# Fitting a nanobody to a helix-turn-helix domain

A protein surface made of short helices poses a chemical problem. Most of its backbone polar groups are already paired, so a binder must cover exposed nonpolar side chains while accommodating the charges among them. The target here was the XRE-family helix-turn-helix domain of a DNA-binding transcriptional regulator from Actinomycetes, and the binder was a nanobody. All structures and binding effects described here were computed, not measured.

Target sequence: MSRVRAAQLPPVAVRRSIRRRANASLRDMGLTLGVSPMTVLRWEHGTSEPRLENAIAYRRLLDALHEATR

Starting nanobody: EVQLVESGGGLVRAGGSLRLSCAASLRPSDFPGASLGWFRQDPGKEREFVAAILWGLNVTSYPDSVKGRFTISKDNARNAVYLQMNNLKPEDTAVYYCAVARLSSRRPEDYDYWGQGTQVTVSS

Computed backbone of the complex, before any changes:
């Protein structure tokens, strides 16, 4: 699988839903990803986009949280 | 310098249980997004993912082959993780390795630090 496909993210509303179902705060996400909570908030609102490396990391985290809560 | 030390391996009959421990010299809180995992390997084969815990969020991950039988847990005070292995089968026989990554992953290549391994042998 290409790194571009590994960086593909779900729709912004789905990102927030996955986080909230896992009872994870924006701060928890930021600490895990090495970014500020405000950065995670912007990604959830679609007002900014993670660069390739951050998108890969964010996708992995969202996948792990989704898997853990299904 | 990160050191990981596994312990708790041994010989057990099929259906039995073992509890592995992994003590880390680093504090996982010093690495945002630290993931501690267990992998296992037979000689001549690639390392196989067994379990991982995402330290800060206490999120766990398992492949279908061990789900329901193995449980990973952590001890923040000791910077340690444990793998409780129940209902062991001969196919669980392997060297078990503890590993650390900066990001949650089931892929061995994403883990930066590895222990020396502990042997688990399940006899039938």
């Amino acid at each position: 699988m290409s790194r571009v496909r590994a960086a593909q993210l779900p729709p912004v509303a789905v990102r927030r839903s996955i986080r909230r179902r896992a009872n994870a705060s924006l701060r928890d996400m930021g600490l895990t990803l090495g970014v500020s909570p405000m950065t995670v908030l912007r990604w959830e609102h679609g007002t900014s986009e993670p660069r390739l490396e951050n998108a890969i990391a964010y996708r992995r985290l969202l996948d792990a949280l989704h898997e853990a809560t299904r | 310098e990160v050191q990981l030390v596994e312990s708790g391996g041994g010989l057990v009959r099929a259906g039995g249980s073992l509890r592995l421990s992994c003590a880390a010299s680093l504090r996982p809180s010093d690495f945002p997004g630290a993931s501690l995992g267990w992998f296992r390997q037979d000689p001549g084969k690639e390392r196989e993912f067994v379990a991982a815990i995402l330290w800060g969020l206490n999120v766990t991950s398992y492949p279908d082959s061990v789900k329901g039988r193995f449980t990973i847990s952590k001890d923040n005070a000791r910077n340690a993780v444990y793998l409780q292995m129940n209902n062991l089968k001969p196919e669980d026989t392997a060297v078990y390795y503890c590993a650390v990554a900066r990001l949650s992953s089931r892929r061995p290549e994403d883990y930066d630090y590895w222990g020396q391994g502990t042997q688990v042998t399940v006899s039938s």

Residues are numbered sequentially along each chain, without an antibody numbering scheme. Edits fell in the nanobody's binding loops, CDR1, CDR2 and CDR3. Each design was made from, and compared with, the current lead, meaning the best design so far. The starting nanobody had no reliably predicted binding arrangement.

## 1. S61N

The CDR2 edit S61N made predicted binding much stronger. The nanobody now took up a defined position, with its N61 resting against target A64 and hydrogen-bonding to that residue's backbone. Asparagine extends farther than serine, which may have let it reach the helix. This design became the current lead.

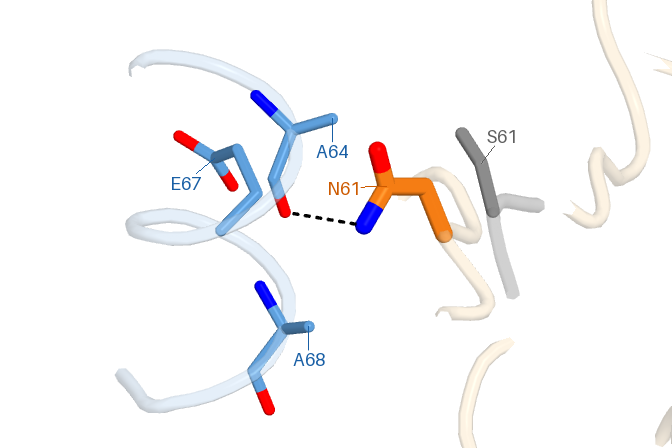
S61N near target A64, E67 and A68, with the old side chain gray, the new one orange and target residues blue, as in all close-ups. In every panel, a dashed line is a polar contact in that particular model; the text follows the consensus of the predictions, so the two can differ.

## 2. G33L/N61S/R107N

Combining G33L in CDR1, N61S in CDR2 and R107N in CDR3 was predicted to be severely damaging. No dependable complex remained. Binder G33 had only grazed target T32, and binder R107 had sat near the like charge of target R60. Restoring the starting serine at 61 was a plausible cause, although the other edits could have contributed.

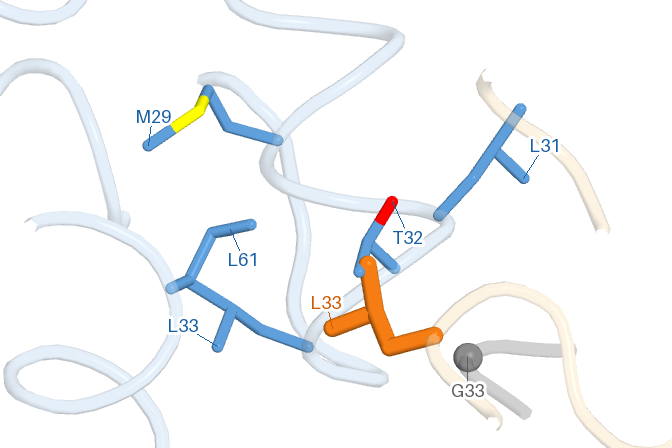
G33L, overlaid on the earlier design's pose, with target M29, L31, T32, L33 and L61.

## 3. P32A

With P32A in CDR1, predicted binding was weaker. Alanine, like proline, only brushed target L31 and T32. Elsewhere, binder L54 gained packing against target T32, while binder N61 and R102 gained hydrogen bonds to the backbone of target A68 and L33, respectively. These gains did not explain the decline; losing proline's rigidity was one possibility.

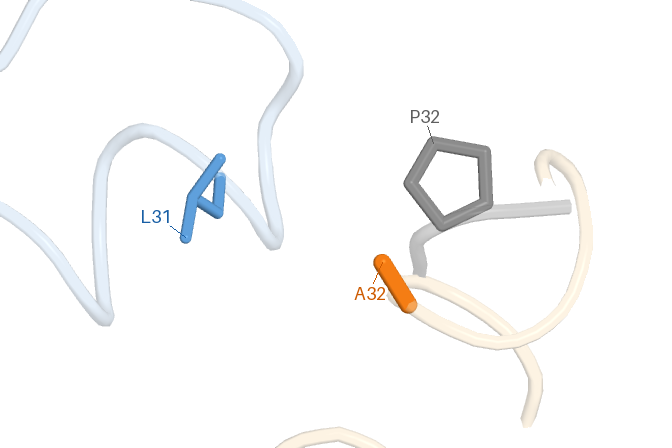
P32A beside target L31.

## 4. G33S/L103I/S104P

G33S in CDR1, joined by L103I/S104P in CDR3, greatly weakened predicted binding. Binder L103 had lain against target A57 and R60, with binder S104 skimming target R60 and A64. The new design could not be placed reliably. A β-branched residue followed by proline may have distorted CDR3, but neither was tested alone.

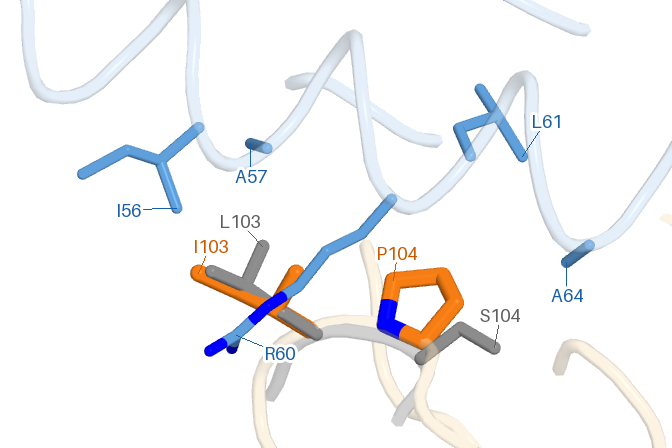
L103I/S104P with target I56, A57, R60, L61 and A64.

## 5. V59I/L103D/R106K

Predicted binding was also much weaker with V59I in CDR2 and L103D/R106K in CDR3. Binder V59 had packed against target L65, and binder R106 had formed a salt bridge with target E67. No credible arrangement survived. Aspartate at 103 put a charge where leucine had covered target A57, a likely penalty that could not be separated from the conservative edits.

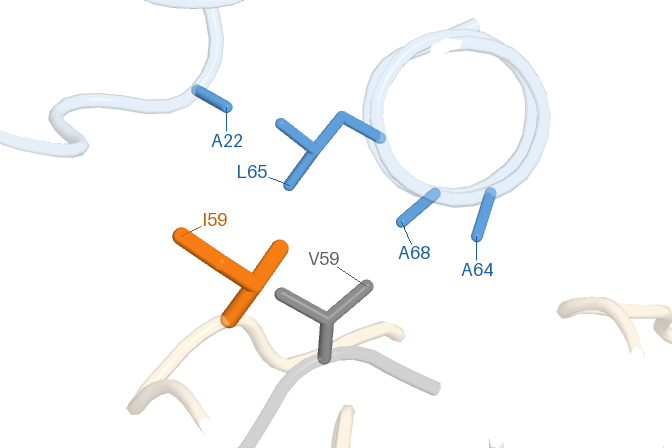
V59I with target A22, A64, L65 and A68.

## 6. G33Q

The CDR1 edit G33Q was predicted to be advantageous. Whereas glycine had grazed only target T32, glutamine lay lightly along target L31, T32, L33 and G34. Binder N61 added packing and a hydrogen bond at target A68, binder R102 bonded to the backbone of target L33, and binder L103 left target R60.

The same new hydrogen bonds had appeared in design 3, so glutamine's broader reach was perhaps the better explanation. The current lead now carried G33Q/S61N.

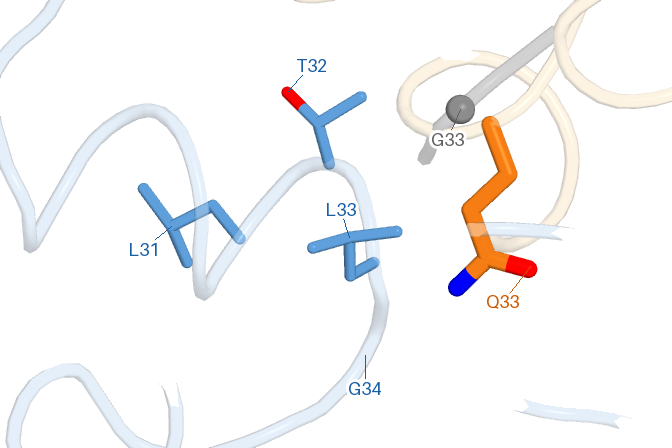
G33Q alongside target L31, T32, L33 and G34.

## 7. P32A/L54M/S105N

One edit in each loop, P32A/L54M/S105N, gave weaker predicted binding. Binder A32 remained peripheral. Binder M54 extended leucine's contact with target A64 to L65, and binder N105 hydrogen-bonded to the backbone of target A64, which serine had hardly touched. Binder Q33 also bonded to the backbone of target T32.

Against these gains, binder N61 and R102 lost their hydrogen bonds to the target backbone, and R102 lay near the like charge of target R60. The exchange appeared unfavorable in this combination.

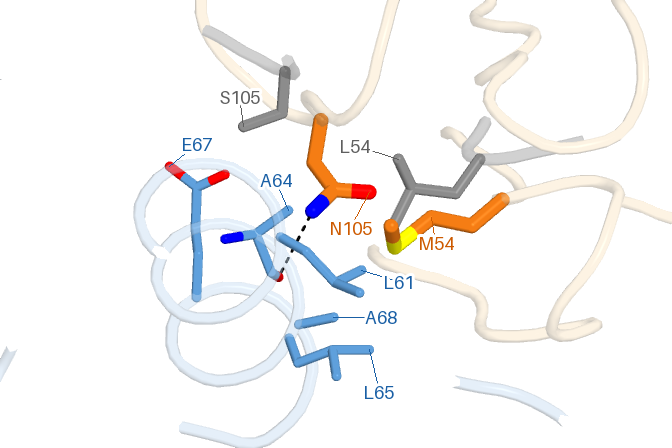
L54M/S105N with target L61, A64, L65, E67 and A68.

## 8. R102K/S105Y/D110W

The CDR3 edits R102K/S105Y/D110W were predicted to be highly damaging. Binder R102 had hydrogen-bonded to the backbone of target L33 and, through its own backbone, to target R60; lysine did neither. Binder W110 still lay against target R60 but could not keep aspartate's salt bridge. Binder Y105 spread over target D63, A64 and E67, yet the added surface apparently failed to repay the lost polar interactions.

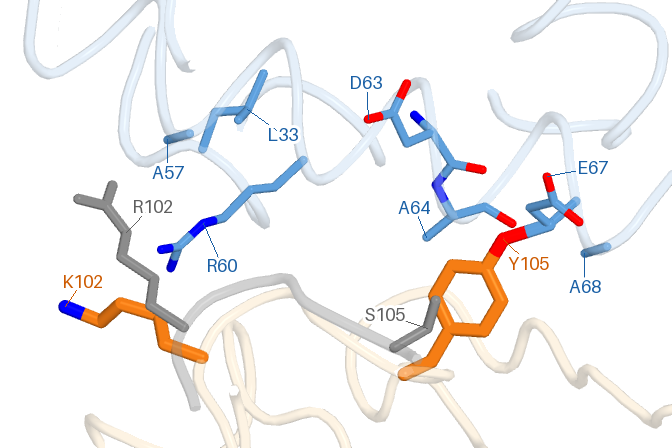
S105Y/R102K with target L33, A57, R60, D63, A64, E67 and A68.

## 9. P32Q/N61H/R102D

P32Q/N61H/R102D, spanning all three loops, left predicted binding far weaker. Some changes looked attractive: binder Q32 hydrogen-bonded to target T32, and binder D102 formed a salt bridge with target R60. However, D102 lost the bond to target L33, and binder H61 kept only packing against target A68, without asparagine's hydrogen bonds. Binder L57 and L103 also left target D28 and A57, respectively, for target L61. A new charge pair thus did not guarantee a better design.

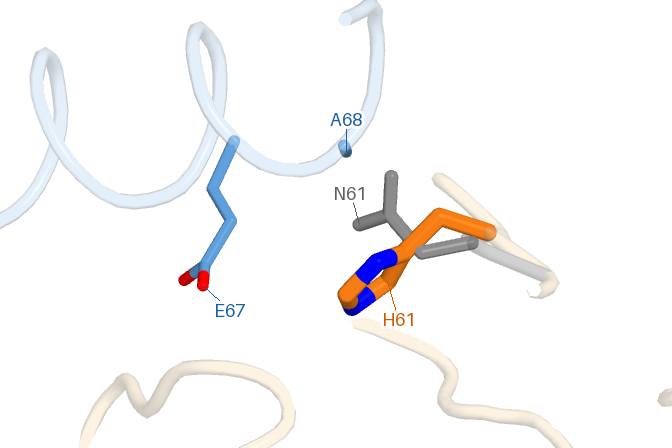
N61H near target E67 and A68, with the old binder overlaid on the new pose.

## 10. P32G/N61S/S104R

Predicted binding fell sharply with P32G/N61S/S104R, again one edit per loop. The complex became uncertain. Binder P32 and S104 had offered little direct contact, whereas binder N61 had hydrogen-bonded to target A64 and A68. Serine at 61 again accompanied an undefined interface, though a more flexible CDR1 or the added charge may also have mattered.

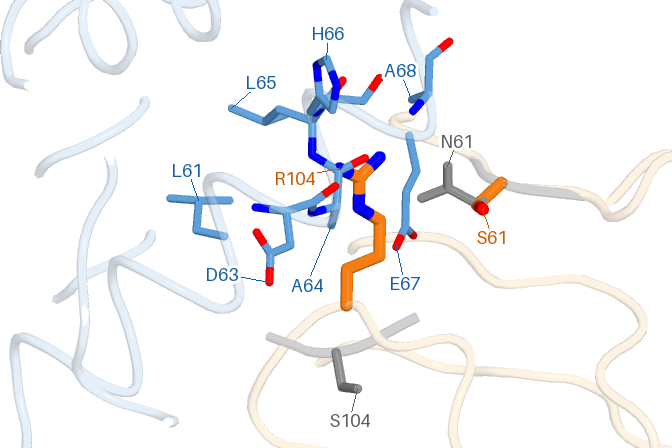
N61S/S104R, overlaid on the earlier design's pose, with target L61, D63, A64, L65, H66, E67 and A68.

## 11. G56A

The CDR2 edit G56A was predicted to be very damaging. Alanine, like glycine, made only glancing contact with target T32. Binder L103 regained target R60, but binder L54 left target A64 and binder R102 lost its hydrogen bonds to target L33 and R60. The methyl group may have shifted the loop without supplying a useful contact in return.

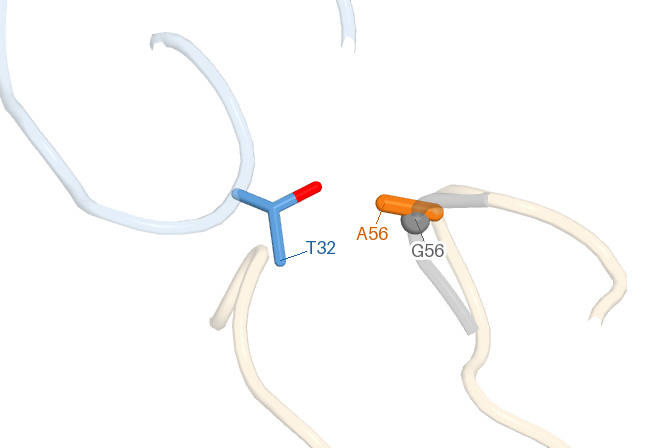
G56A beside target T32.

## 12. L54M/S105R/R107M

With L54M in CDR2 and S105R/R107M in CDR3, predicted binding was much weaker. No trustworthy placement was found. Binder L54 had rested on target A64, binder S105 had skimmed target A64 and E67, and binder R107 had brushed target M1. Because M54 had been accommodated in design 7, suspicion fell more on the CDR3 edits.

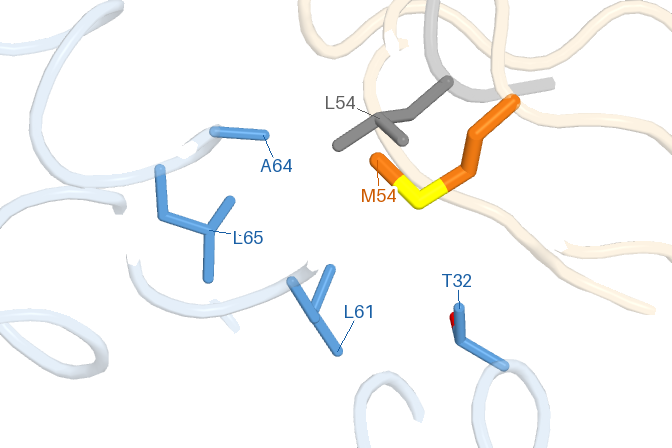
L54M with target T32, L61, A64 and L65.

## 13. P32F/L54I/R102W

P32F/L54I/R102W, distributed across the three loops, was predicted to be severely damaging. The nanobody again lacked a settled position. Aromatic rings replaced the binder's lightly touching P32 and hydrogen-bonding R102, while isoleucine changed the branching next to target A64. Crowding was plausible, but no single edit could be blamed.

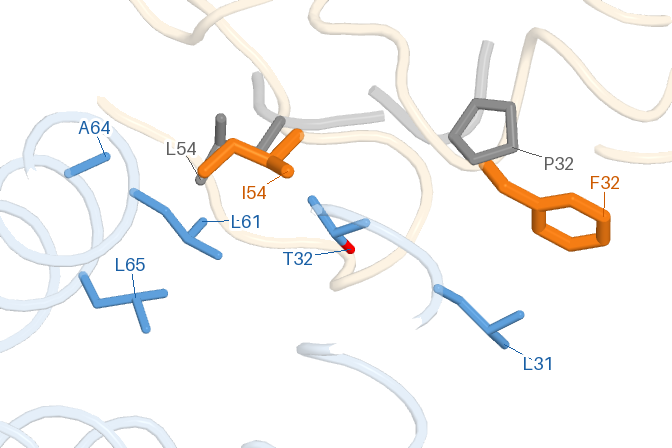
L54I/P32F with target L31, T32, L61, A64 and L65.

## 14. L54M/G56Q/S105N

L54M/G56Q in CDR2, together with S105N in CDR3, made predicted binding stronger. Binder M54 kept the contact with target A64, and binder Q56 packed against target L31 and T32, which glycine could not cover. As in design 7, binder N105 and Q33 gained hydrogen bonds to the target backbone while binder N61 and R102 lost theirs.

The two designs differed only at binder positions 32 and 56, so the advantage over design 7 came from keeping proline, adding glutamine, or both. Glutamine's reach may have supplied what alanine at 56 could not. All three edits entered the current lead.

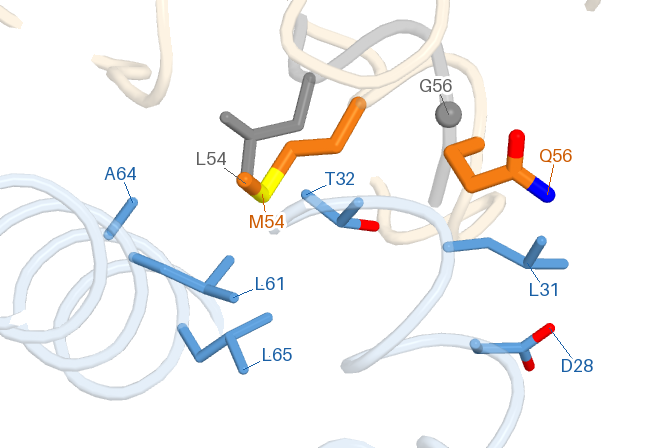
L54M/G56Q with target D28, L31, T32, L61, A64 and L65.

## 15. L57F/R106F/R107Y

L57F in CDR2 with R106F/R107Y in CDR3 gave far weaker predicted binding. Binder L57 had packed against target D28; phenylalanine also reached target A24, M29, T32, L61 and L65. Binder F106 stayed against target E67, and binder Y107 scarcely touched it. Meanwhile, binder Q33 and Q56 lost their hold on target T32, although Q56 gained a hydrogen bond to target D28. The bulky ring may have displaced its neighbors, and removing the arginines may also have been costly.

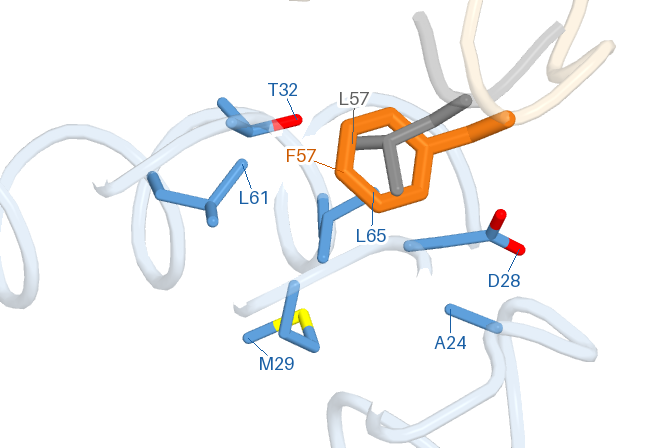
L57F among target A24, D28, M29, T32, L61 and L65.

## 16. P32A/Q33N/N61D

P32A/Q33N in CDR1, combined with N61D in CDR2, was predicted to be advantageous. Binder A32 remained marginal, and binder N33 packed against target T32 without glutamine's hydrogen bond. Binder D61 preserved the packing against target A68 despite the nearby negative charge of target E67.

Elsewhere, binder M54 reached target L61, and binder Q56 traded packing against target T32 for a hydrogen bond to target D28. Binder N105 lost its hydrogen bond, and binder R107 replaced R102 near the charge of target R60. Better seating of CDR2 may have outweighed the costs, but the contacts gave no clear account. This design became the current lead, even though P32A alone had been unfavorable earlier.

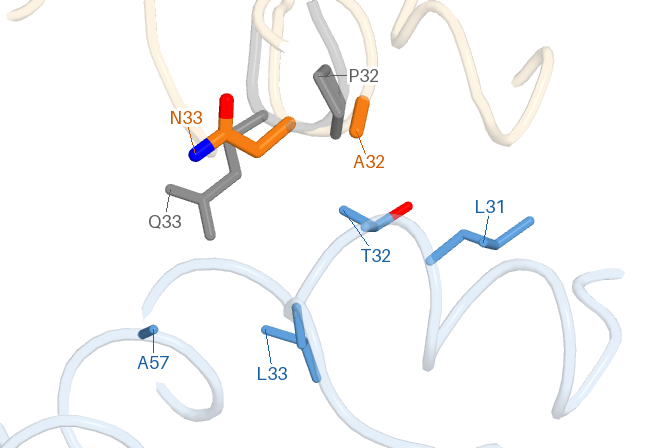
Q33N/P32A with target L31, T32, L33 and A57.

## 17. N33P/M54R/V59I

N33P in CDR1 with M54R/V59I in CDR2 made predicted binding much weaker. No reliable complex remained. Binder N33 had rested on target T32, binder M54 on target L61 and A64, and binder V59 on target L65. Arginine at 54 brought charge to a nonpolar patch, a likely cost, although proline or the larger isoleucine could also have disturbed the fit.

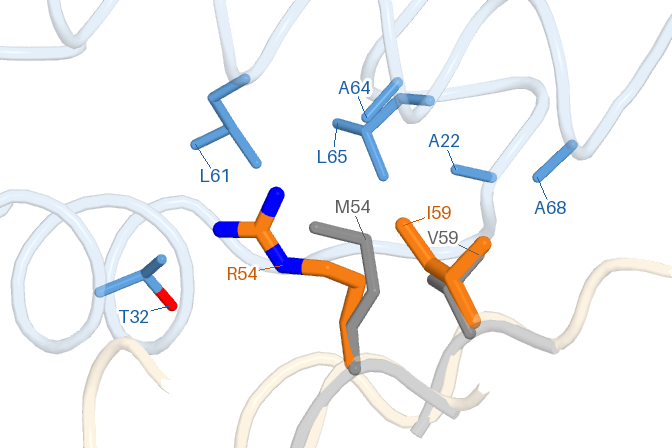
M54R/V59I, overlaid on the earlier design's pose, with target A22, T32, L61, A64, L65 and A68.

## What the target wants from a binder

Design 16 was the best overall, carrying P32A/G33N/L54M/G56Q/S61D/S105N relative to the start. Its interface was modelled with confidence, and its predicted binding was much stronger than that of the starting nanobody.

Final nanobody: EVQLVESGGGLVRAGGSLRLSCAASLRPSDFANASLGWFRQDPGKEREFVAAIMWQLNVTDYPDSVKGRFTISKDNARNAVYLQMNNLKPEDTAVYYCAVARLSNRRPEDYDYWGQGTQVTVSS

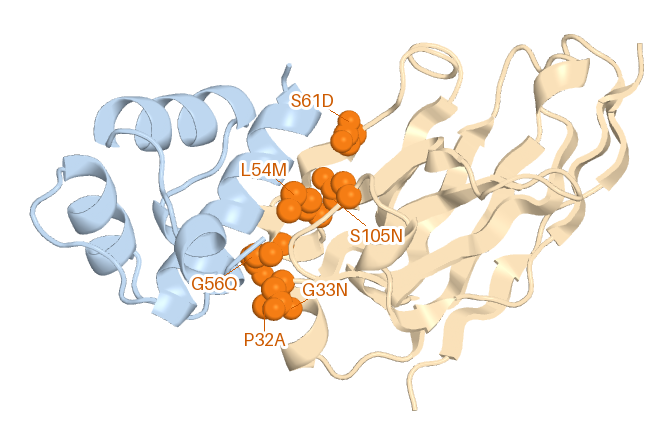
The final complex, with the target pale blue, the binder pale orange and side chains that differ from the start shown as orange spheres.

The predictions favored aliphatic side chains over the target's nonpolar surface. Binder M54 covered target L61 and A64, binder V59 met target L65, binder L103 lay against target A57 and L61, and binder L57 rested on target D28 and M29.

Around this core they favored polar residues. Glutamine at binder position 56 packed against target L31 and hydrogen-bonded to target D28, while glutamine or asparagine at 33 lay against target T32. Position 61 did best with asparagine or aspartate near target A64 and A68, suggesting that size mattered more than a particular hydrogen bond. Binder R102 held target R60 through its own backbone.

The predictions argued against alanine at binder position 56 and serine at 61. They also disfavored designs with charge at 54 or 103, isoleucine at 59, replacements for R102, or added aromatic rings, although those edits were tested only in combination. Extra contacts were no advantage in themselves when the surrounding fit suffered.